# Reshaping a minibinder against a short-chain dehydrogenase/reductase

The surface this binder covered was an exposed β-strand edge flanked by helices, on a short-chain dehydrogenase/reductase (SDR) from Pseudomonadota. It offered backbone hydrogen bonds down the middle, hydrophobic side chains on either side and an acidic patch at the rim. None of these binders was made or assayed, and every structure and outcome is a computed prediction.

Target sequence: MNDVRAGFEEKVFPHFSTAQAALPFLTQHGSITFIAAVTAHAAMPGTAGIGSANAAVAALVPILAAELKPRRVNGVSPGIVDTPWWSFLSDEQKAPIFAEYAAKTPVGRVGNADDIADAIYFLVANAFMSGEVVICDGGLRLGG

Starting 64-residue minibinder: SSKDRALERFLRSFLSGDLGDAPVVVDEDEDSYRVVVPIDGEKYLVDVEVDDDGNLEIRSIAKL

Predicted starting complex, target first:
């Protein structure tokens, strides 16, 4: 239960509250892009807390897209991405984890910030995209 | 356009930090973007002007 509660407190509530706080300042041409993660879409043991939180974030996308129209609401679900999020680990601790996920990821590597930025930019710039969660994970969700 | 390239640069800079604890909120008018950024657990609306060279200048910051 604590892992699930922590996931909601650390991800779901900040995502929703940020979107809510932004609404008075958002014109009808504005867009919101939520950031979930591959754990919303893949069965990865040990991720019930963050996976349920990411699934909740992903579920908000179509609901809020319908509610806030004509403003657009989309989402991106990253795979394993080398960002400062991993800074609680030393480089020696990260290297084998990233090597394992690179081997599990069909495109043969973990992602970087540019991979995710390109996906978000596409969703922000394409005025015909609303209500969609784009999984940007190098195919990780498909691995076994 | 130079405005599109500036948005791309902003997103890359924003995402070089931690991913995933707040959505990316973008609104635009002719010469600027309004984005929401988290700072120390608080949320701020940042109005960012883009010049013709693609440089970003902060016009205002307001706590949400």
């Amino acid at each position: 239960m604590n892992d699930v509660r922590a996931g909601f407190e650390e991800k779901v509530f900040p995502h929703f509250s940020t979107a809510q706080a932004a609404l008075p300042f958002l014109t009808q041409h504005g867009s919101i892009t939520f950031i979930a993660a591959v754990t919303a879409h893949a069965a990865m043991p040990g991720t019930a807390g963050i996976g349920s939180a990411n699934a909740a974030v992903a579920a908000l996308v179509p609901i809020l897209a319908a509610e806030l129209k004509p403003r657009r609401v989309n989402g991106v679900s990253p795979g394993i991405v080398d960002t400062p999020w991993w800074s609680f680990l030393s480089d020696e601790q990260k290297a084998p984890i990233f090597a394992e996920y690179a081997a599990k990821t069909p495109v043969g590597r973990v992602g970087n910030a540019d991979d995710i930025a390109d996906a978000i930019y596409f969703l922000v710039a394409n005025a015909f995209m609303s209500g969609e969660v784009v999984i940007c994970d190098g195919g990780l969700r498909l691995g076994g | 356009s130079s405005k599109d390239r500036a948005l791309e640069r902003f997103l890359r800079s924003f995402l070089s930090g931690d991913l995933g604890d707040a959505p990316v909120v973008v609104d635009e008018d002719e010469d600027s973007y309004r984005v929401v950024v988290p700072i120390d657990g608080e949320k701020y609306l940042v109005d960012v002007e883009v010049d013709d060279d693609g440089n970003l200048e902060i016009r205002s910051i307001a706590k949400l």

The binder's first strand paired with target Ser31 and Thr33. Its helix lay along the target helix bearing Asp114, Asp118, Ile120 and Tyr121, while its sheet reached across to target Thr18 and Phe25. Each candidate was compared with the parent, meaning the best design up to that point.

## Candidate 1: L7N, L19V and D27I

Binder Leu7 rested on target Tyr121 and Val124, and binder Leu19 on target Val81, Thr83 and Ile116. The binder's Asp27 hydrogen-bonded to target Thr27. With all three swapped, the candidate ranked worse. It could not be placed reliably, so the cause was uncertain, though it had given up both hydrophobic bulk and a hydrogen-bonding side chain.

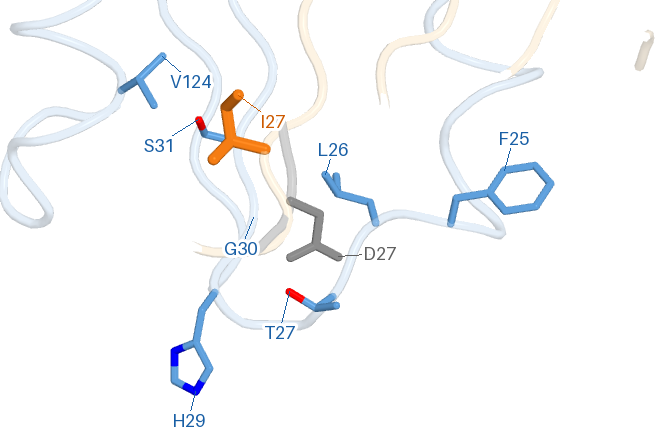
The D27I swap near target Leu26, Thr27 and Gly30, with the old side chain gray, the new one orange and target residues blue. Only one of the repeated predictions is pictured each time, with dashes for its possible hydrogen bonds; only those that persist from model to model count as bonds in the text.

## Candidate 2: E8Q and S13A

On the binder's helix, Glu8 leaned against target Tyr121, close to the negative charge of target Asp118, while binder Ser13 had no lasting contact. By the model, this candidate was far more likely to bind, and it became the parent.

Gln8 kept the Tyr121 contact, and Ala13 stayed clear of the target. Glutamine has nearly the shape of glutamate without the charge, so relief of repulsion was the likeliest explanation. Alanine may also have steadied the helix, and the two effects were not separated.

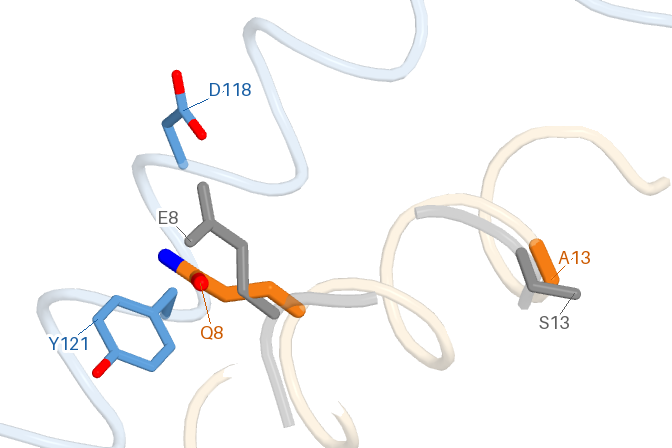
E8Q and S13A, shown with target Asp118 and Tyr121.

## Candidate 3: L7I and G17L

Binder Leu7 contacted target Tyr121 and Val124, and Gly17, at the end of the binder's helix, grazed target Pro84. The swaps were predicted to be very damaging, and no dependable binding arrangement emerged. β-branched isoleucine suits a helix less well than leucine, but either swap could have been responsible.

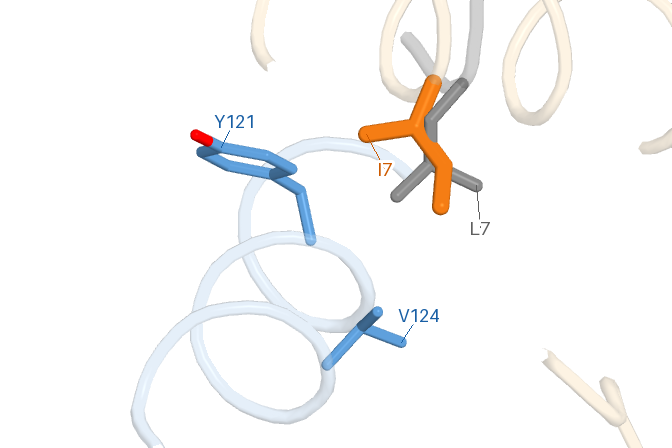
L7I beside target Tyr121 and Val124.

## Candidate 4: P23Y and R34T

Pro23, just ahead of the binder's first strand, nestled among target His15, Thr18, Ile32 and Phe34. Binder Arg34 only brushed target Phe25 and Thr27. Replacing them was predicted to weaken binding. Tyr23 made a backbone hydrogen bond to target Thr33 but kept only Thr18 of proline's partners, and Thr34 held no contact. The larger ring probably did not fit the hollow.

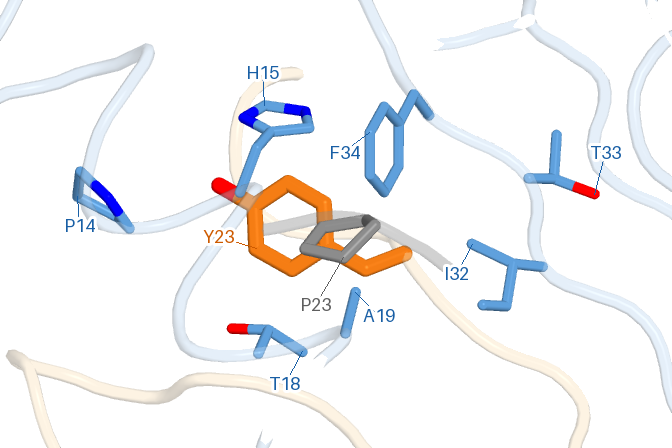
P23Y among target His15, Thr18, Ile32, Thr33 and Phe34.

## Candidate 5: D18E and D21S

In the loop after the binder's helix, Asp18 skimmed target Trp85 and Asp21 lay against target Pro14. These swaps were predicted to be harmless but brought no gain, so the parent stayed. Glu18 had no stable partner and Ser21 made only glancing contacts, suggesting that neither aspartate side chain was essential.

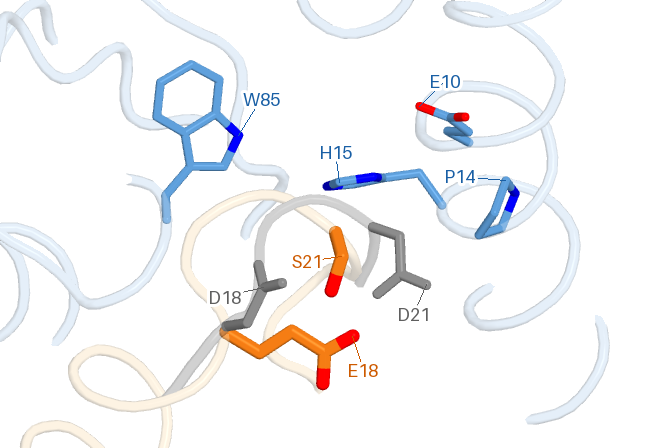
D21S and D18E with target Glu10, Pro14, His15 and Trp85.

## Candidate 6: D4Q and L64V

Binder Asp4 just reached target Tyr121, while the binder's last residue, Leu64, covered target Ala21, Ala22 and Phe25. The candidate ranked below the parent. Gln4 settled onto Tyr121, but Val64 reached only Phe25. Shortening the leucine plausibly cost more than the new helix contact returned.

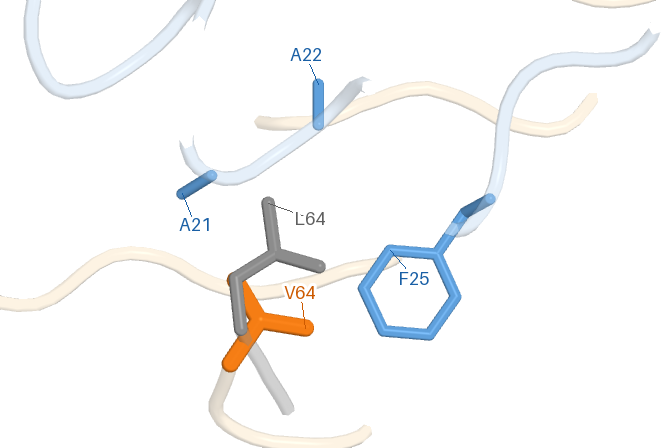
L64V next to target Ala21, Ala22 and Phe25.

## Candidate 7: V26T and L64F

Binder Val26 paired through its backbone with target Ser31 and touched target Val124; binder Leu64 lay over target Ala21, Ala22 and Phe25. The model judged this candidate less likely to bind. Both new residues kept those partners, and Thr26 added a hydrogen bond to Ser31. Binder Ala62 lost target Phe25, but otherwise the contacts did not explain the decline.

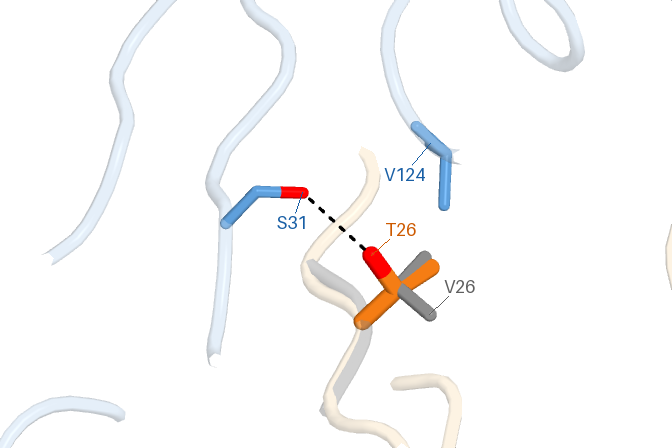
V26T with target Ser31 and Val124.

## Candidate 8: G17N and L45E

Binder Gly17 lay at the edge of target Pro84, and Leu45, on the binder's third strand, pressed against target Phe25. Together the swaps were predicted to be harmful. Neither new residue held a contact, and binder Ala62 also came off Phe25. A carboxylate was probably a poor substitute for leucine beside an aromatic ring.

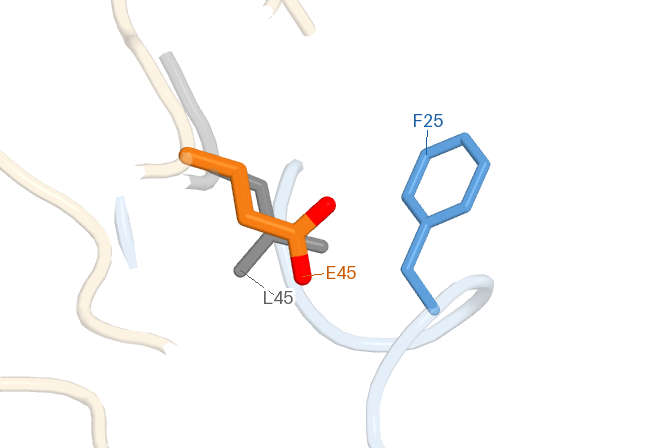
L45E and target Phe25.

## Candidate 9: D4I, G17M and D27S

Binder Asp4 and Gly17 lightly touched target Tyr121 and Pro84, respectively. Binder Asp27 was more deeply engaged, hydrogen-bonding to the side chain of target Thr27 and the backbone of target Thr27 and Gly30. This combination ranked far worse.

Ile4 gained a hold on Tyr121 and Met17 found no partner, while Ser27 merely grazed Gly30. Serine seemed too short to maintain the hydrogen bonds to that target loop, although the other swaps may have contributed.

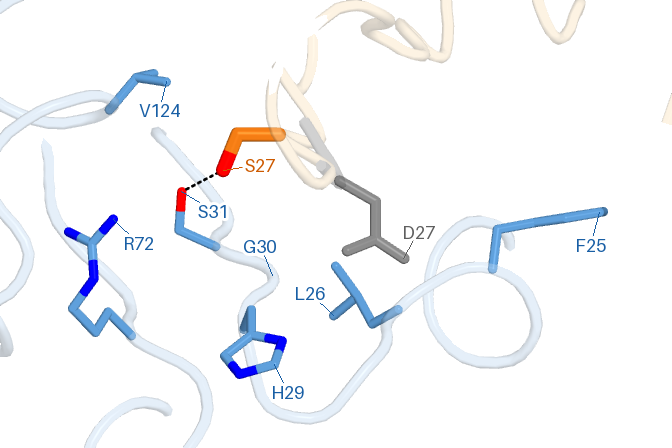
D27S at the target loop around Leu26, His29 and Gly30.

## Candidate 10: D4E and P23E

Glutamate replaced both binder Asp4, on the fringe of target Tyr121, and binder Pro23, seated against target His15, Thr18, Ile32 and Phe34. Binding was predicted to weaken sharply, and the model found no trustworthy placement. Putting a charge into a largely nonpolar hollow was a plausible cause.

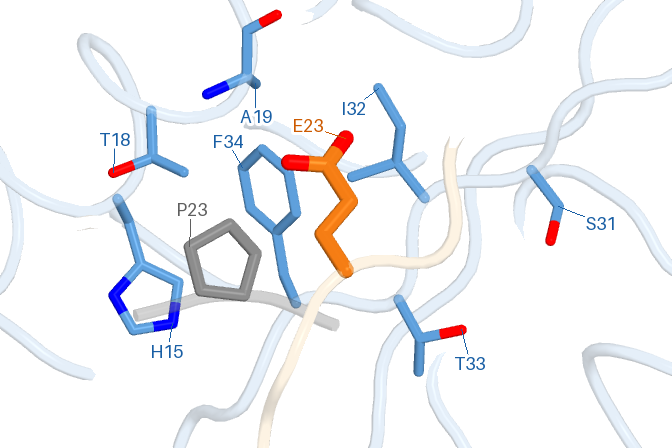
P23E laid onto the parent's pose, with target His15, Thr18, Ile32 and Phe34.

## Candidate 11: L7F and Q8W

Binder Leu7 and Gln8 shared target Tyr121, with the leucine also touching target Val124. Making both aromatic gave a candidate that ranked worse. Phe7 kept leucine's partners, while Trp8 left Tyr121 for target Asp114, Ala117 and Asp118, hydrogen-bonding to the last. Binder Leu11 lost Ala117, so the added bulk may have disturbed the seating of the helix.

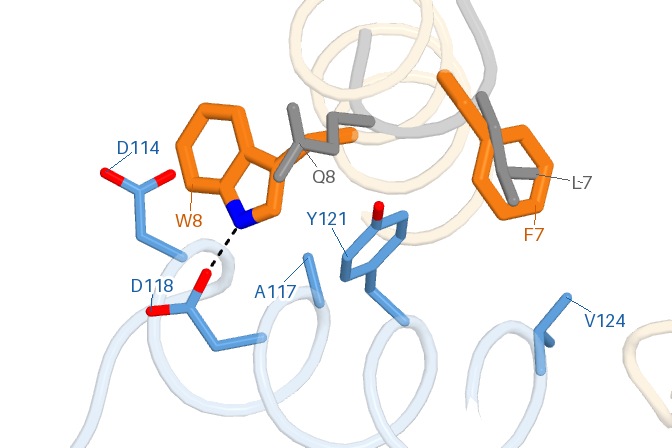
Q8W and L7F along target Asp114, Ala117, Asp118, Tyr121 and Val124.

## Candidate 12: L7Y, F14E and G17P

Within the binder's helix, Leu7 met target Tyr121 and Val124, whereas Phe14 and Gly17 had marginal contact with target Ile35 and Pro84, respectively. The candidate was far less likely to bind, by the model, and its position on the target was unresolved. Proline may have distorted the helix end, or losing phenylalanine may have loosened the binder's core.

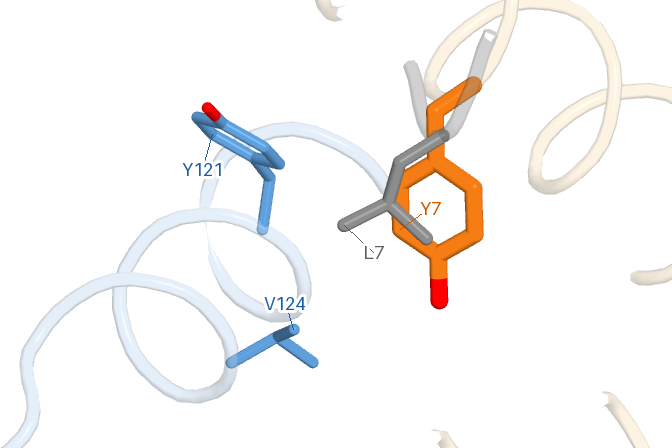
L7Y alongside target Tyr121 and Val124.

## Candidate 13: R12K, P38R and K43R

Binder Arg12 formed a salt bridge with target Asp114. On the binder's sheet, Pro38 had no regular partner and Lys43 scarcely reached target Thr18. The swaps were predicted to be advantageous, and all were carried forward.

Lys12 lay against target Asp114 and Ala117 and bridged to target Asp118. Arg38 reached target Pro14, and Arg43 spread over target Thr18 and Ala21. The long arginines probably widened the covered surface while lysine preserved the charge pairing, but no swap could be credited alone.

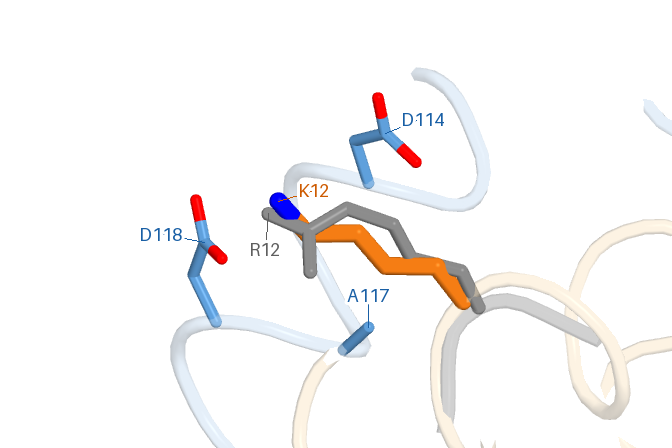
R12K facing target Asp114, Ala117 and Asp118.

## Candidate 14: P23S and V24T

Binder Pro23 filled its hollow, now touching target Ala19 as well, and binder Val24 made a backbone hydrogen bond with target Thr33. Against the new parent, the candidate ranked far worse. No reliable complex was obtained. Serine would remove proline's rigidity, and both swaps added polarity where strand pairing began, which may have undermined this segment.

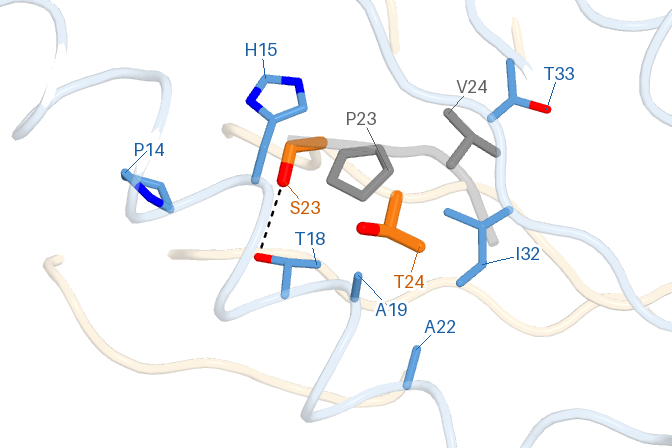
P23S and V24T near target His15, Thr18, Ala19, Ile32 and Thr33.

## Candidate 15: G17Q and E49A

Binder Gly17 brushed target Pro84, and Glu49, on the binder's third strand, had no consistent target contact. The pair was predicted to be helpful, and this candidate became the parent. Gln17 still only brushed Pro84, Ala49 stayed away, and binder Asp4 and Leu7 lost target Tyr121 and Val124, respectively. The contacts did not account for the gain.

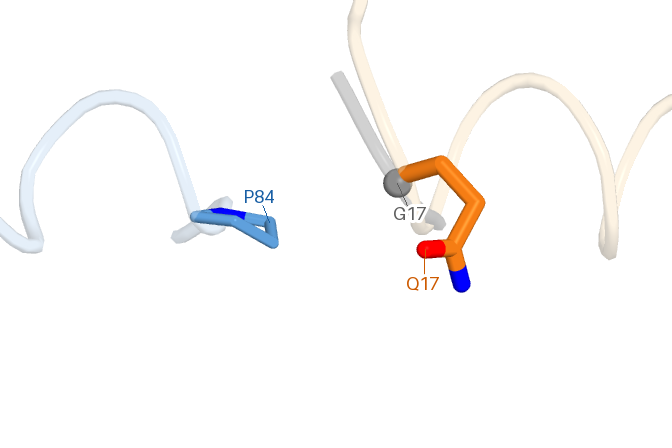
G17Q by target Pro84.

## Candidate 16: K12V, L15R and D21I

Binder Lys12 bridged to target Asp118, binder Leu15 sat on target Ile116, Ala117 and Ile120, and the backbone of binder Asp21 bonded to target His15. These swaps were predicted to weaken binding greatly.

Val12 lost the salt bridge, Ile21 touched His15 without the hydrogen bond, and Arg15 laid a charged side chain over the hydrophobic patch. Binder Leu19 also came away from target Pro78, Val81 and Thr83. Any of these changes could have mattered.

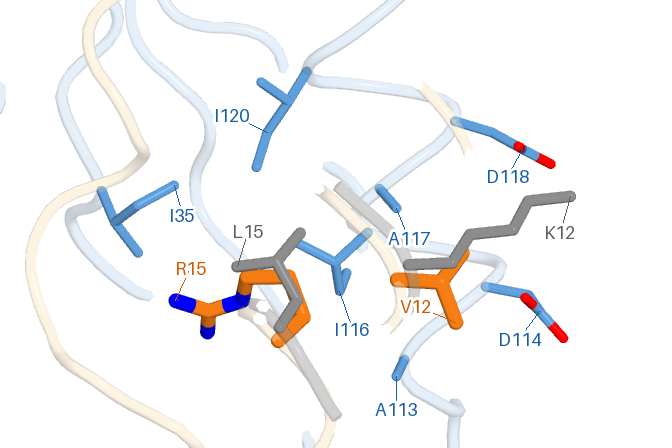
L15R and K12V against target Asp114, Ile116, Ala117, Asp118 and Ile120.

## Candidate 17: L11M, R34G and R43I

Binder Leu11 contacted target Ile120 and Tyr121. On the binder's sheet, Arg34 hydrogen-bonded to the backbone of target Phe25, and Arg43 covered target Thr18 and Ala21. The result ranked worse. Met11 and Ile43 kept their partners, but Gly34 lost the hydrogen bond. Glycine also tends to destabilize strands, making it the leading suspect.

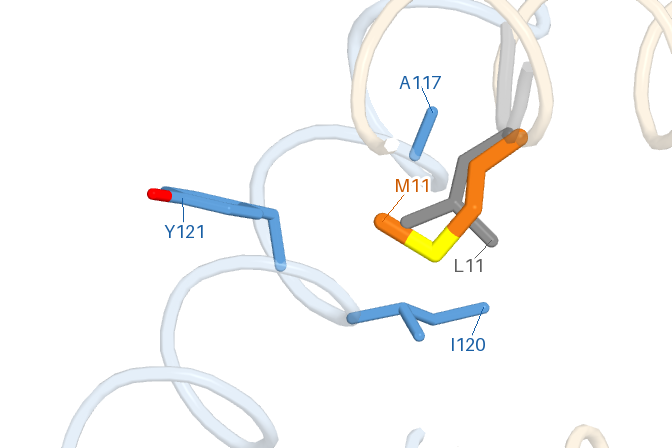
L11M with target Ala117, Ile120 and Tyr121.

## Candidate 18: D21N and P23S

The backbone of binder Asp21 bonded to target His15, and binder Pro23 touched target His15, Thr18, Ala19, Ile32 and Phe34. Swapping both was predicted to be highly damaging. Asn21 made only faint contacts, and Ser23 retained just His15 and Phe34. As with the earlier swaps at position 23, losing proline's compact, rigid ring was the probable difficulty.

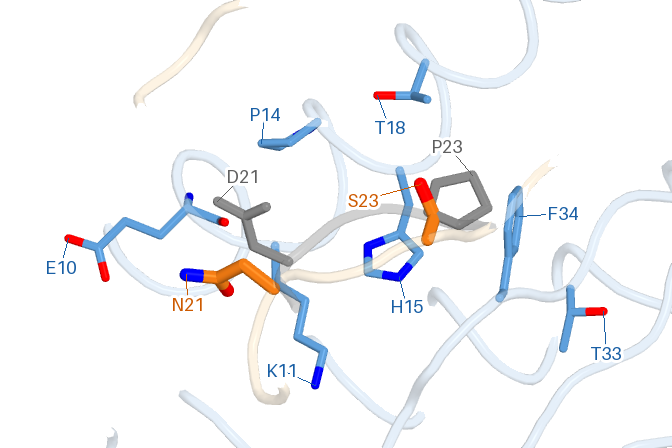
P23S and D21N near target Pro14, His15, Thr18 and Phe34.

## Candidate 19: V24Y and R43L

Binder Val24 paired with the backbone of target Thr33, and binder Arg43 lay across target Thr18 and Ala21. The model rated this candidate far less likely to bind. Tyr24 kept the pairing and added target Ile35 and Ile120, but Leu43 lost Ala21 and binder Leu45 lost target Phe25. The bulky tyrosine may have shifted the sheet, gaining local contacts at the expense of distant ones.

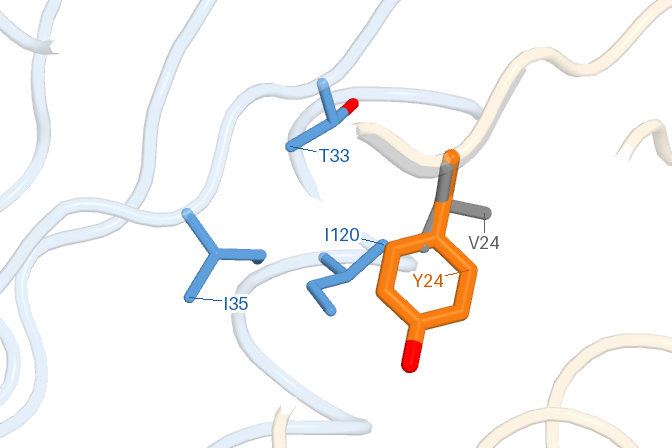
V24Y beside target Thr33, Ile35 and Ile120.

## The final design: E8Q, R12K, S13A, G17Q, P38R, K43R and E49A

Candidate 15 was the best overall. It ranked far better than the starting design, and its interface was predicted with confidence.

Final sequence: SSKDRALQRFLKAFLSQDLGDAPVVVDEDEDSYRVVVRIDGERYLVDVAVDDDGNLEIRSIAKL

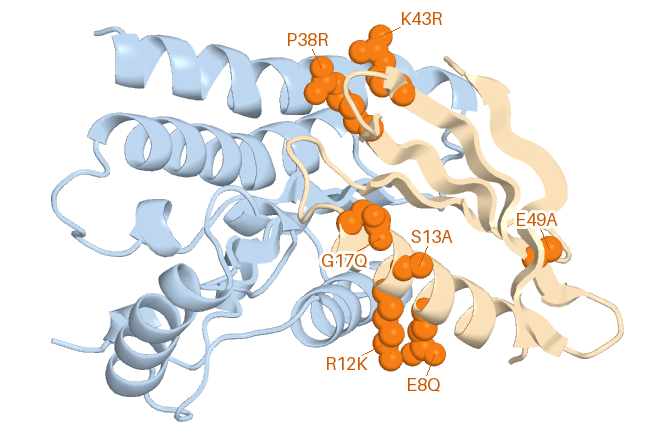
The whole final complex, with the target pale blue, the binder pale orange and the side chains that differ from the start as orange spheres.

## What this target wanted from a binder

The predictions favored a binder strand paired with target Thr33 and Ser31 through Val24 and Val26. Binder Pro23 filled the hollow at one end, and binder Asp27 hydrogen-bonded to the target loop at the other. Every candidate that replaced one of these residues ranked lower, though always with other swaps present.

On the binder's helix and following loop, they favored leucines at 7, 11, 15 and 19, covering the target surface from Tyr121 through Ile120 and Ile116 to Val81. Near target Asp114 and Asp118, the preferred binder had neutral glutamine at 8 and a positive side chain at 12. On the binder's sheet, they favored leucines at 45 and 64 against target Phe25, with long arginines at 34, 38 and 43 reaching along the same target helix.

The predictions argued against an acid facing the acidic rim, charges on the hydrophobic patches, and large aromatics in place of smaller interface residues. Extra contacts alone were a poor guide, since several candidates gained them and still ranked worse.